# Side-chain swaps in a minibinder against Cohnella exosporium protein C

The target is exosporium protein C from Cohnella, and the sequence used here may be a single domain of it.

Target sequence: MTTLLAYNATVVTPITDGVQINVPQTPAGVGIATVIVNVPNVVPRYVEIRATVGIRGDEGTGQYLFRLFRGTTEIYYSLLGAEAGFEKFYLNTIQKTDGNAAPGPHAYTLSIEKFTPDLSLTVIGPVEISASVYG

The binder is a 69-residue minibinder with three helices.

Starting sequence: GMYYPAMKRQGMTVAEMEEFLRDLLEEHRQAIEANKKKDPPLAARLRRLYAYFLRNFFEFLADVARDNQ

Computed backbone of the complex, before any changes:
Amino acid sequence: MTTLLAYNATVVTPITDGVQINVPQTPAGVGIATVIVNVPNVVPRYVEIRATVGIRGDEGTGQYLFRLFRGTTEIYYSLLGAEAGFEKFYLNTIQKTDGNAAPGPHAYTLSIEKFTPDLSLTVIGPVEISASVYG
Amino acid sequence: GMYYPAMKRQGMTVAEMEEFLRDLLEEHRQAIEANKKKDPPLAARLRRLYAYFLRNFFEFLADVARDNQ
């Protein structure tokens, strides 16, 4: 029987225009949200991470990427496209199941970066991340 | 800041929160050093995370100070 063992969420902002974070050029990126959850010492165990991020394309057309880290370990990335024209507002969701977390507290951090040099975009919200631990 | 309320909800003491955040910062510092020559893109990503966590750590310390008033 799978049981919810722990849960936490971080709501950076629940609304569009609640933040203004410029998206930098790869390879560096910028951290935009972190959730910390304490993982019990049980077997089996896994963590489901979910995040929602609103962005606005400001100029150009191109590609950008989210990365998810557990501590210093990158455990997920997703590539997306954006434009600054008619369809310039994006609400993105990510979801990752992590089966490799040791017992104890962990920080899950989402970062964003752009690949296309002429693309300009801003994280404007909503921005939210949650972690649910099952075992 | 975001860290102090969230960690408090997890039932952590202030000492446990601070130790975790300091360890997190140190892990990033060590990972940057280990990779700066052999994987410069990874080191660059870790440097940006380090800056992000350092800012959040100072916000955490400020929140703790306000809560102790």
């Amino acid at each position: 029987m799978t049981t919810l063992l722990a849960y936490n969420a971080t709501v950076v902002t629940p609304i569009t225009d609640g933040v203004q974070i410029n998206v930098p050029q790869t390879p560096a990126g910028v951290g935009i949200a972190t959730v910390i959850v304490n993982v019990p010492n049980v077997v089996p165990r896994y963590v489901e991470i979910r995040a929602t991020v609103g962005i606005r394309g400001d100029e150009g057309t191109g590609q950008y990427l989210f990365r998810l880290f557990r501590g210093t370990t990158e455990i997920y990335y997703s590539l997306l496209g954006a434009e600054a024209g008619f369809e310039k507002f994006y609400l993105n969701t990510i979801q990752k199941t992590d089966g490799n977390a040791a017992p104890g507290p962990h920080a899950y951090t989402l970062s964003i970066e752009k690949f296309t040099p002429d693309l300009s975009l801003t994280v404007i919200g909503p921005v939210e991340i949650s972690a649910s631990v099952y075992g | 800041g975001m860290y102090y309320p969230a960690m408090k909800r997890q039932g952590m003491t202030v000492a446990e929160m601070e130790e975790f955040l300091r360890d997190l910062l140190e892990e990033h510092r060590q990972a940057i050093e280990a990779n700066k020559k052999k994987d410069p893109p990874l080191a660059a990503r870790l440097r940006r995370l380090y800056a992000y966590f350092l800012r959040n750590f100072f916000e955490f310390l400020a929140d703790v100070a306000r809560d102790n008033q």

The site is mostly β-strand, bordered by loops. Binder helix 1 lies along the target strands around N8 and I36. Helix 2 runs from target P105 and A107 toward the loop bearing T72, while helix 3 reaches from the target's P27 loop across F69 to T34 and T109.

All structures and binding effects described here are computed, not measured. Each candidate makes one swap in the current lead, initially the starting design, and is compared with that lead.

## 1. A to E at position 62

Binder A62, on helix 3, has no lasting contact with the target. The glutamate variant is predicted to bind about as well, and the lead is unchanged. E62 also stays clear of the target, which probably explains why the added charge matters little, although binder L24 now meets target A107.

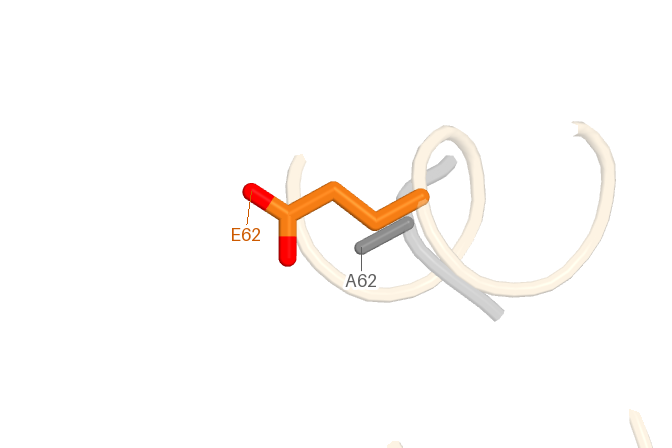
A to E at position 62, with the old side chain gray and the new one orange; target residues, blue in close-ups, are too distant to appear here. These views use one predicted model apiece and draw its polar contacts as dashes; only those that persist from model to model count as bonds in the text.

## 2. L to K at position 46

Binder L46, on helix 3, rests against target T72. The lysine variant performs worse than the current lead in the model and is dropped. K46 hydrogen bonds to the T72 backbone, but binder H28, A31 and R45 lose touch with target G71, T72 and A28, respectively. The new bond may not repay the looser packing and the cost of drawing a charge away from water.

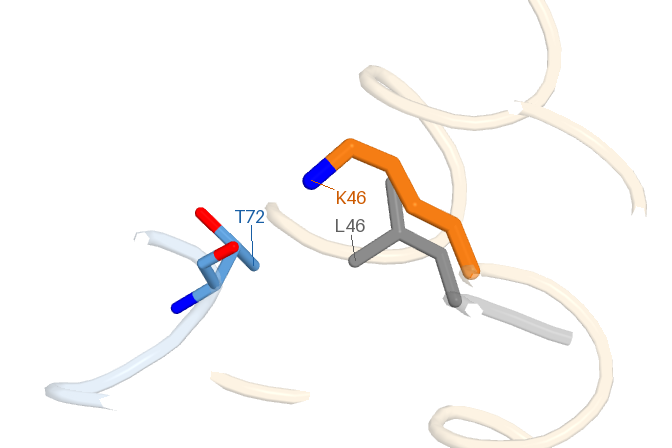
L to K at position 46, beside target T72.

## 3. R to H at position 48

Binder R48, on helix 3, lies against target A28 and G29 and hydrogen bonds to the G29 backbone. With histidine installed, an equivalent binder is expected, so the lead stands. H48 touches the same residues without the hydrogen bond, suggesting that arginine gains little overall from making it.

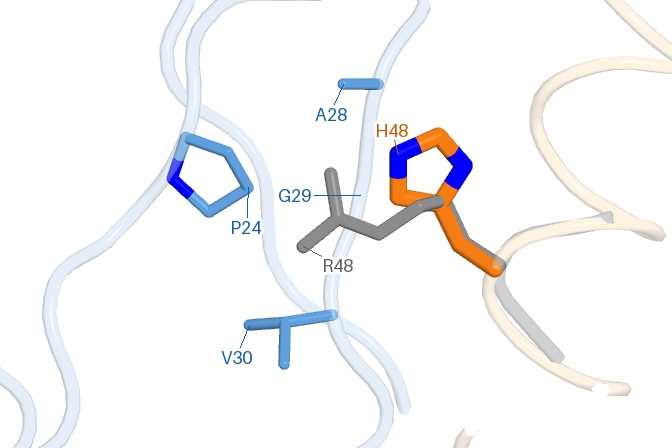
R to H at position 48, with target P24, A28, G29 and V30.

## 4. R to S at position 48

The same binder arginine, against target A28 and G29, now gives way to serine. Predicted affinity is higher, and this candidate becomes the current lead. S48 keeps the A28 contact and the G29 backbone bond, while binder Y52 gains packing with target I32 and A33. Unlike histidine, serine sheds bulk while preserving the bond, which may let helix 3 settle closer.

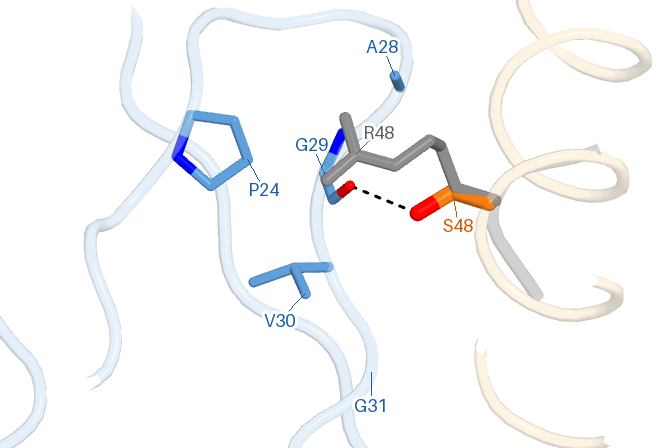
R to S at position 48, with target P24 and A28 through G31.

## 5. H to T at position 28

Binder H28, on helix 2, contacts target G71 and T72. The threonine variant is computed to bind about equally well and is not kept. T28 holds on to T72, and binder L24 takes over the G71 contact. This loop seems to tolerate some redistribution of packing.

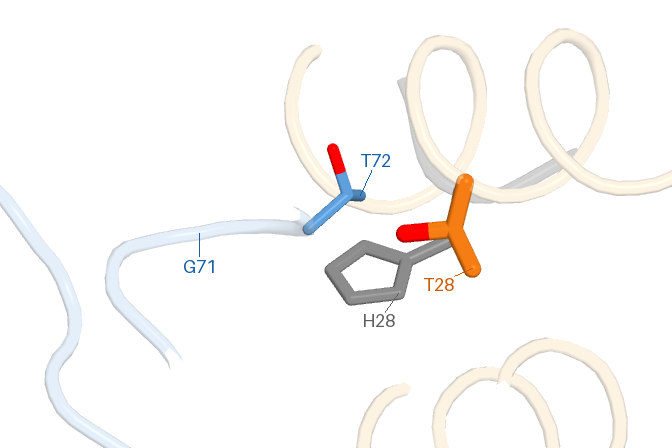
H to T at position 28, near target G71 and T72.

## 6. A to L at position 44

Binder A44, on helix 3, only grazes target P27 and A28. The leucine variant's modelled performance is on par with the current lead, so alanine stays. L44 makes fuller contact with P27, but packing at this edge of the site probably contributes little.

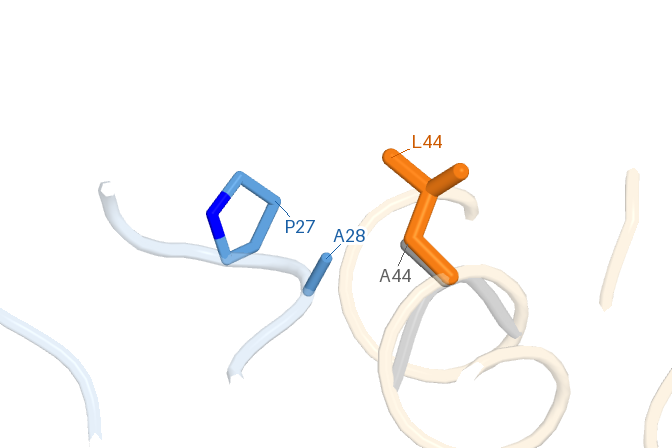
A to L at position 44, near target P27 and A28.

## 7. A to Q at position 6

Binder A6, on helix 1, hydrogen bonds through its backbone to target N8. With glutamine installed, the binder is predicted to be superior and becomes the current lead, retaining S48.

Q6 keeps that bond, packs against target N8 and V35, and adds hydrogen bonds to T10 and the backbone of T34 and I36. Its amide can both donate and accept, so the likely benefit is a bridge between target strands that alanine is too short to make.

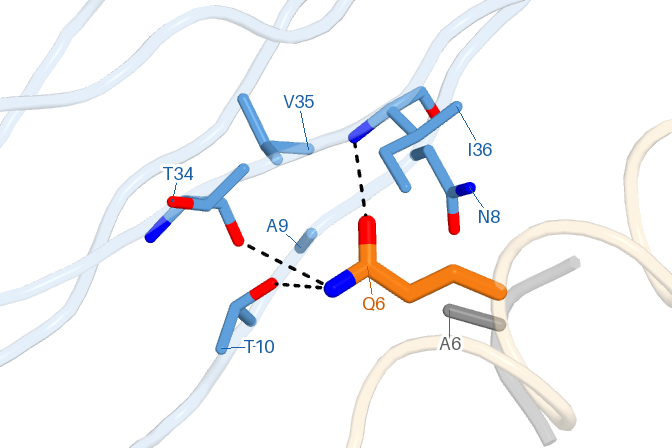
A to Q at position 6, among target N8 through T10 and T34 through I36.

## 8. E to D at position 27

Binder E27, on helix 2, makes marginal contact with target T72. Computed affinity is about the same with aspartate, and the lead keeps glutamate. D27 also just brushes T72, so shortening the side chain at constant charge apparently changes little.

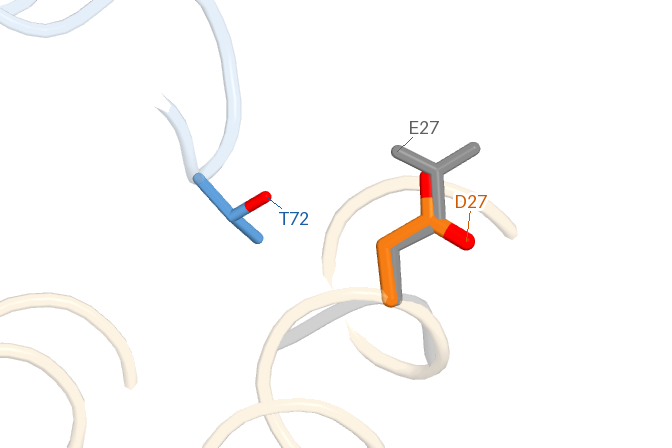
E to D at position 27, beside target T72.

## 9. F to H at position 53

Binder F53, on helix 3, sits against target T109. The histidine variant is predicted to bind better, and H53 joins Q6 and S48 in the current lead. It forms a hydrogen bond to T109, and neighbouring binder Y52 gains packing with target T34. Histidine probably suits this spot because it keeps a flat ring while giving the threonine hydroxyl a polar partner.

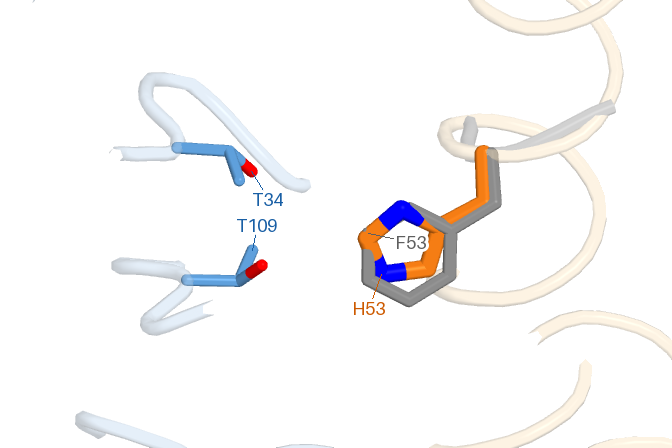
F to H at position 53, with target T34 and T109.

## 10. L to W at position 49

Binder L49, on helix 3, makes a hydrophobic contact with target F69. The tryptophan variant is modelled to perform worse than the current lead, so leucine remains. W49 spreads over target G29, V30, G31, F69 and S111, but binder S48 loses its packing with target A28, as does Y52 with target I32. The large ring may gain its contacts by displacing well-placed neighbours.

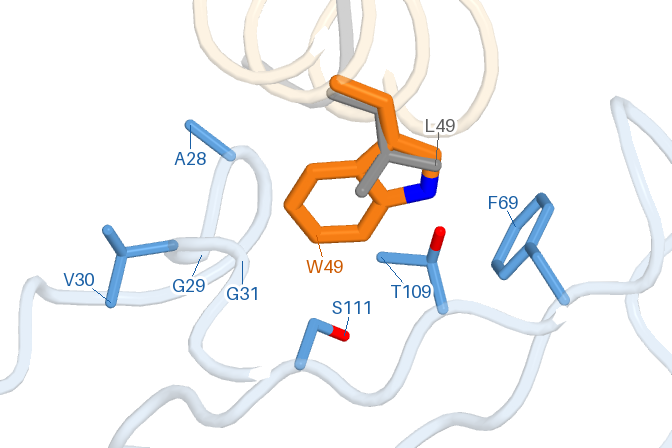
L to W at position 49, with target A28 through G31, F69, T109 and S111.

## 11. R to Y at position 45

Binder R45, on helix 3, lies against target R67, bringing positive charges close together. With tyrosine installed, the prediction is an equivalent binder, and the lead is unchanged.

Y45 removes the charge conflict, contacts target A28, G29, R67, F69 and E113, hydrogen bonds to S111 and makes a backbone bond with P27. Losses elsewhere may offset this: binder Y3 no longer hydrogen bonds to target T34, and binder P41 and L46 part from target P27 and T72.

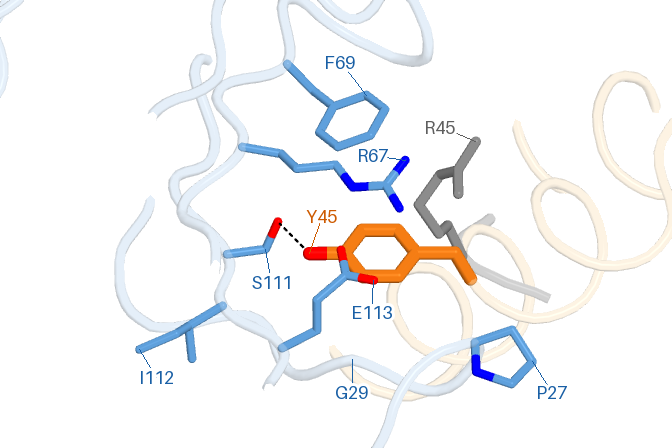
R to Y at position 45, with target residues including P27, R67, F69, S111 and E113.

## 12. A to M at position 44

In the current lead, binder A44 touches target P27. The methionine variant's expected affinity is about the same, and it is not carried forward. M44 still meets only P27, so its extra length appears to go unused.

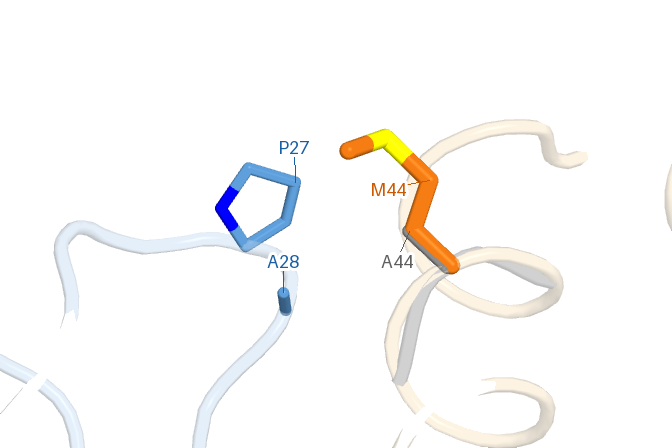
A to M at position 44, near target P27 and A28.

## 13. P to A at position 41

Binder P41, near the start of helix 3, leans on target P27. The alanine variant binds about as well in the model, leaving the lead in place. A41 preserves the contact, which suggests that it does not depend on the proline ring.

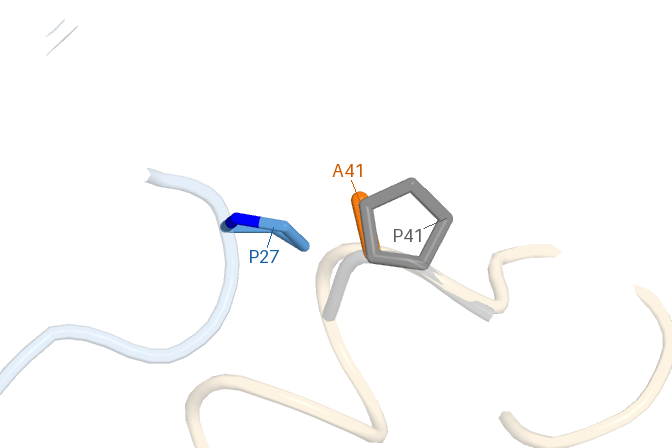
P to A at position 41, beside target P27.

## 14. A to N at position 31

Binder A31, on helix 2, abuts target T72. The asparagine variant is predicted to perform on par with the current lead and is set aside. N31 maintains the contact, while binder E27 gains a hydrogen bond to T72 and binder L24 loses target A107. These shifts may cancel, or may simply be minor.

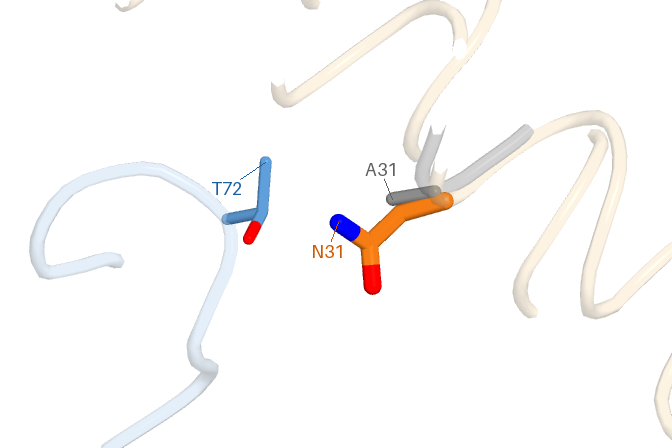
A to N at position 31, beside target T72.

## 15. A to V at position 44

Binder A44, against target P27, is swapped for a short, branched side chain. With valine installed, the binder is expected to be equivalent, so alanine stays. V44 reaches target A28 as well as P27, but binder S48 gives up its own A28 contact. Together with leucine and methionine, this suggests that added hydrophobic bulk here earns little.

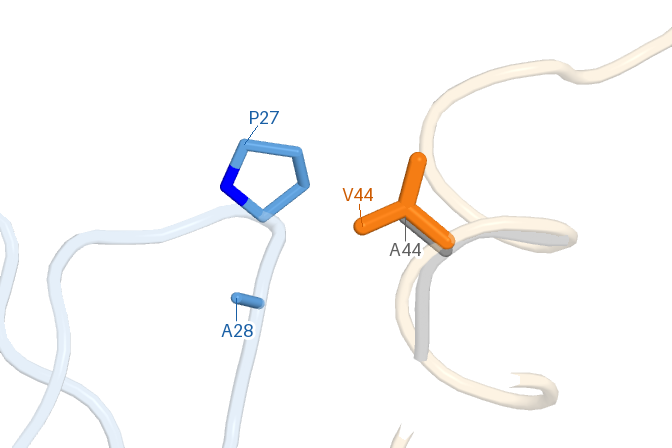
A to V at position 44, near target P27 and A28.

## 16. Q to V at position 10

Binder Q10, on helix 1, hydrogen bonds to the backbone of target Y7 and N38 and packs against N8, V37 and N38. Predicted affinity is about the same with valine, and the lead keeps glutamine. V10 contacts target I36 instead, and binder R45 forms a salt bridge with target E74. These gains may compensate for the missing hydrogen bonds.

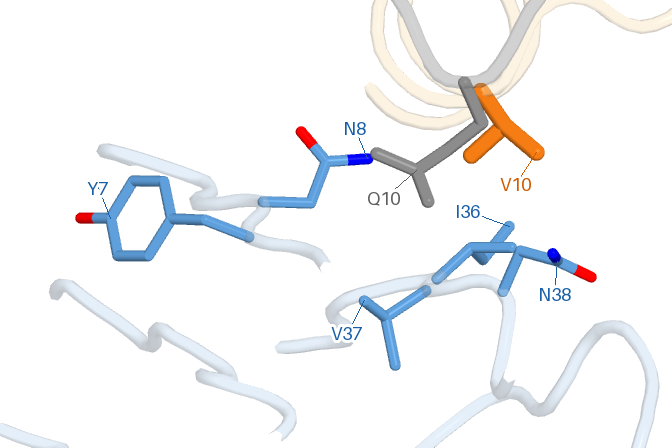
Q to V at position 10, with target Y7, N8 and I36 through N38.

## 17. R to I at position 9

Binder R9, on helix 1, hydrogen bonds to target N8 and the backbone of A9. The isoleucine variant is computed to bind worse and is dropped. I9 trades those bonds for packing with target I36 and V37, while binder Y3 loses its hold on target T34 and I36. A plausible reading is that helix 1 shifts without its polar anchor.

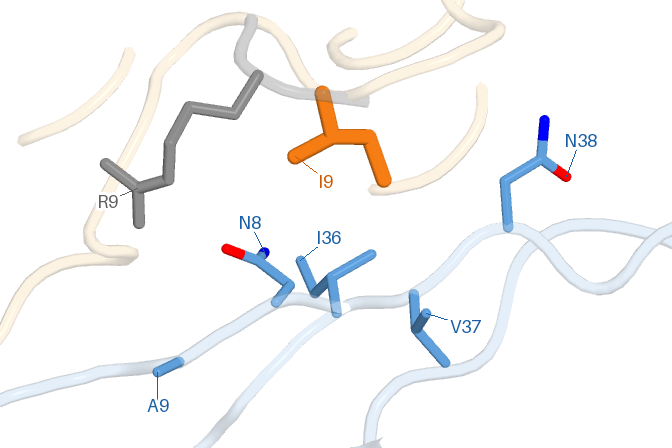
R to I at position 9, with target N8, A9 and I36 through N38.

## 18. L to Y at position 24

Binder L24, on helix 2, rests on target A107. The tyrosine variant's predicted performance falls below that of the current lead, which keeps leucine. Y24 retains A107, reaches target G71 and hydrogen bonds to T109. However, target T34 loses its hydrogen bond with binder Y3 and its packing with binder Y52, so the larger ring may unsettle the middle of the interface.

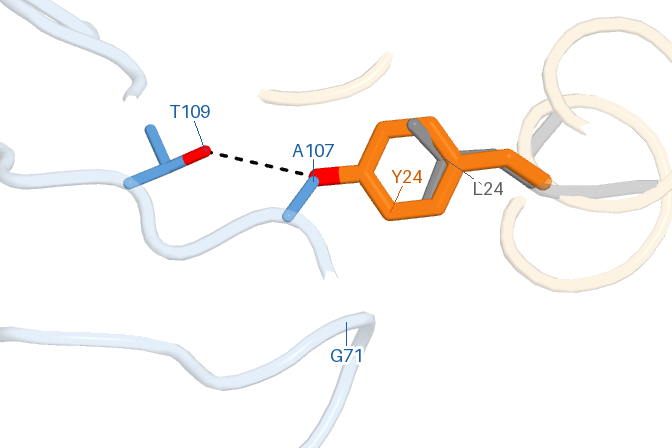
L to Y at position 24, with target G71, A107 and T109.

## The final design

The best design in the series is candidate 9, which combines R to S at position 48, A to Q at position 6 and F to H at position 53. It is predicted to bind far better than the start, and its interface is modelled with confidence.

Final sequence: GMYYPQMKRQGMTVAEMEEFLRDLLEEHRQAIEANKKKDPPLAARLRSLYAYHLRNFFEFLADVARDNQ

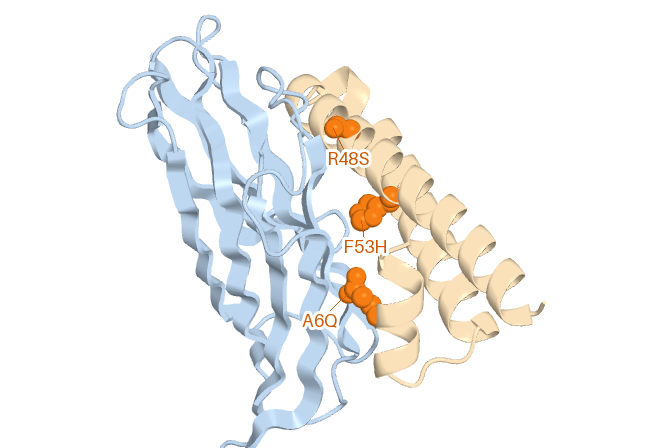
The final complex, with the target pale blue, the binder pale orange and the side chains that differ from the start shown as orange spheres.

## What this target wants from a binder

The predictions favor polar side chains that hydrogen bond to the target without crowding their neighbours. On the binder, that means glutamine at position 6 to bridge strands, arginine at 9 for target N8 and A9, a small serine at 48 for the G29 backbone, and histidine at 53 for T109.

Around these, the models favor leucine at binder positions 24, 46 and 49, facing target A107, T72 and F69, though each is compared with only one alternative. The binder aromatics Y3, F20 and Y52 cover the surface around target T34 and I36. They are never swapped, so their importance is inferred from contacts alone. Binder positions 10, 27, 28, 31, 41, 44, 45 and 62 accept the swaps tried with no clear predicted gain or loss.

The predictions argue against large rings at binder positions 24 and 49, lysine at 46 and isoleucine at 9. Each makes new contacts while others disappear, so a swap is best judged by its effect on the whole interface.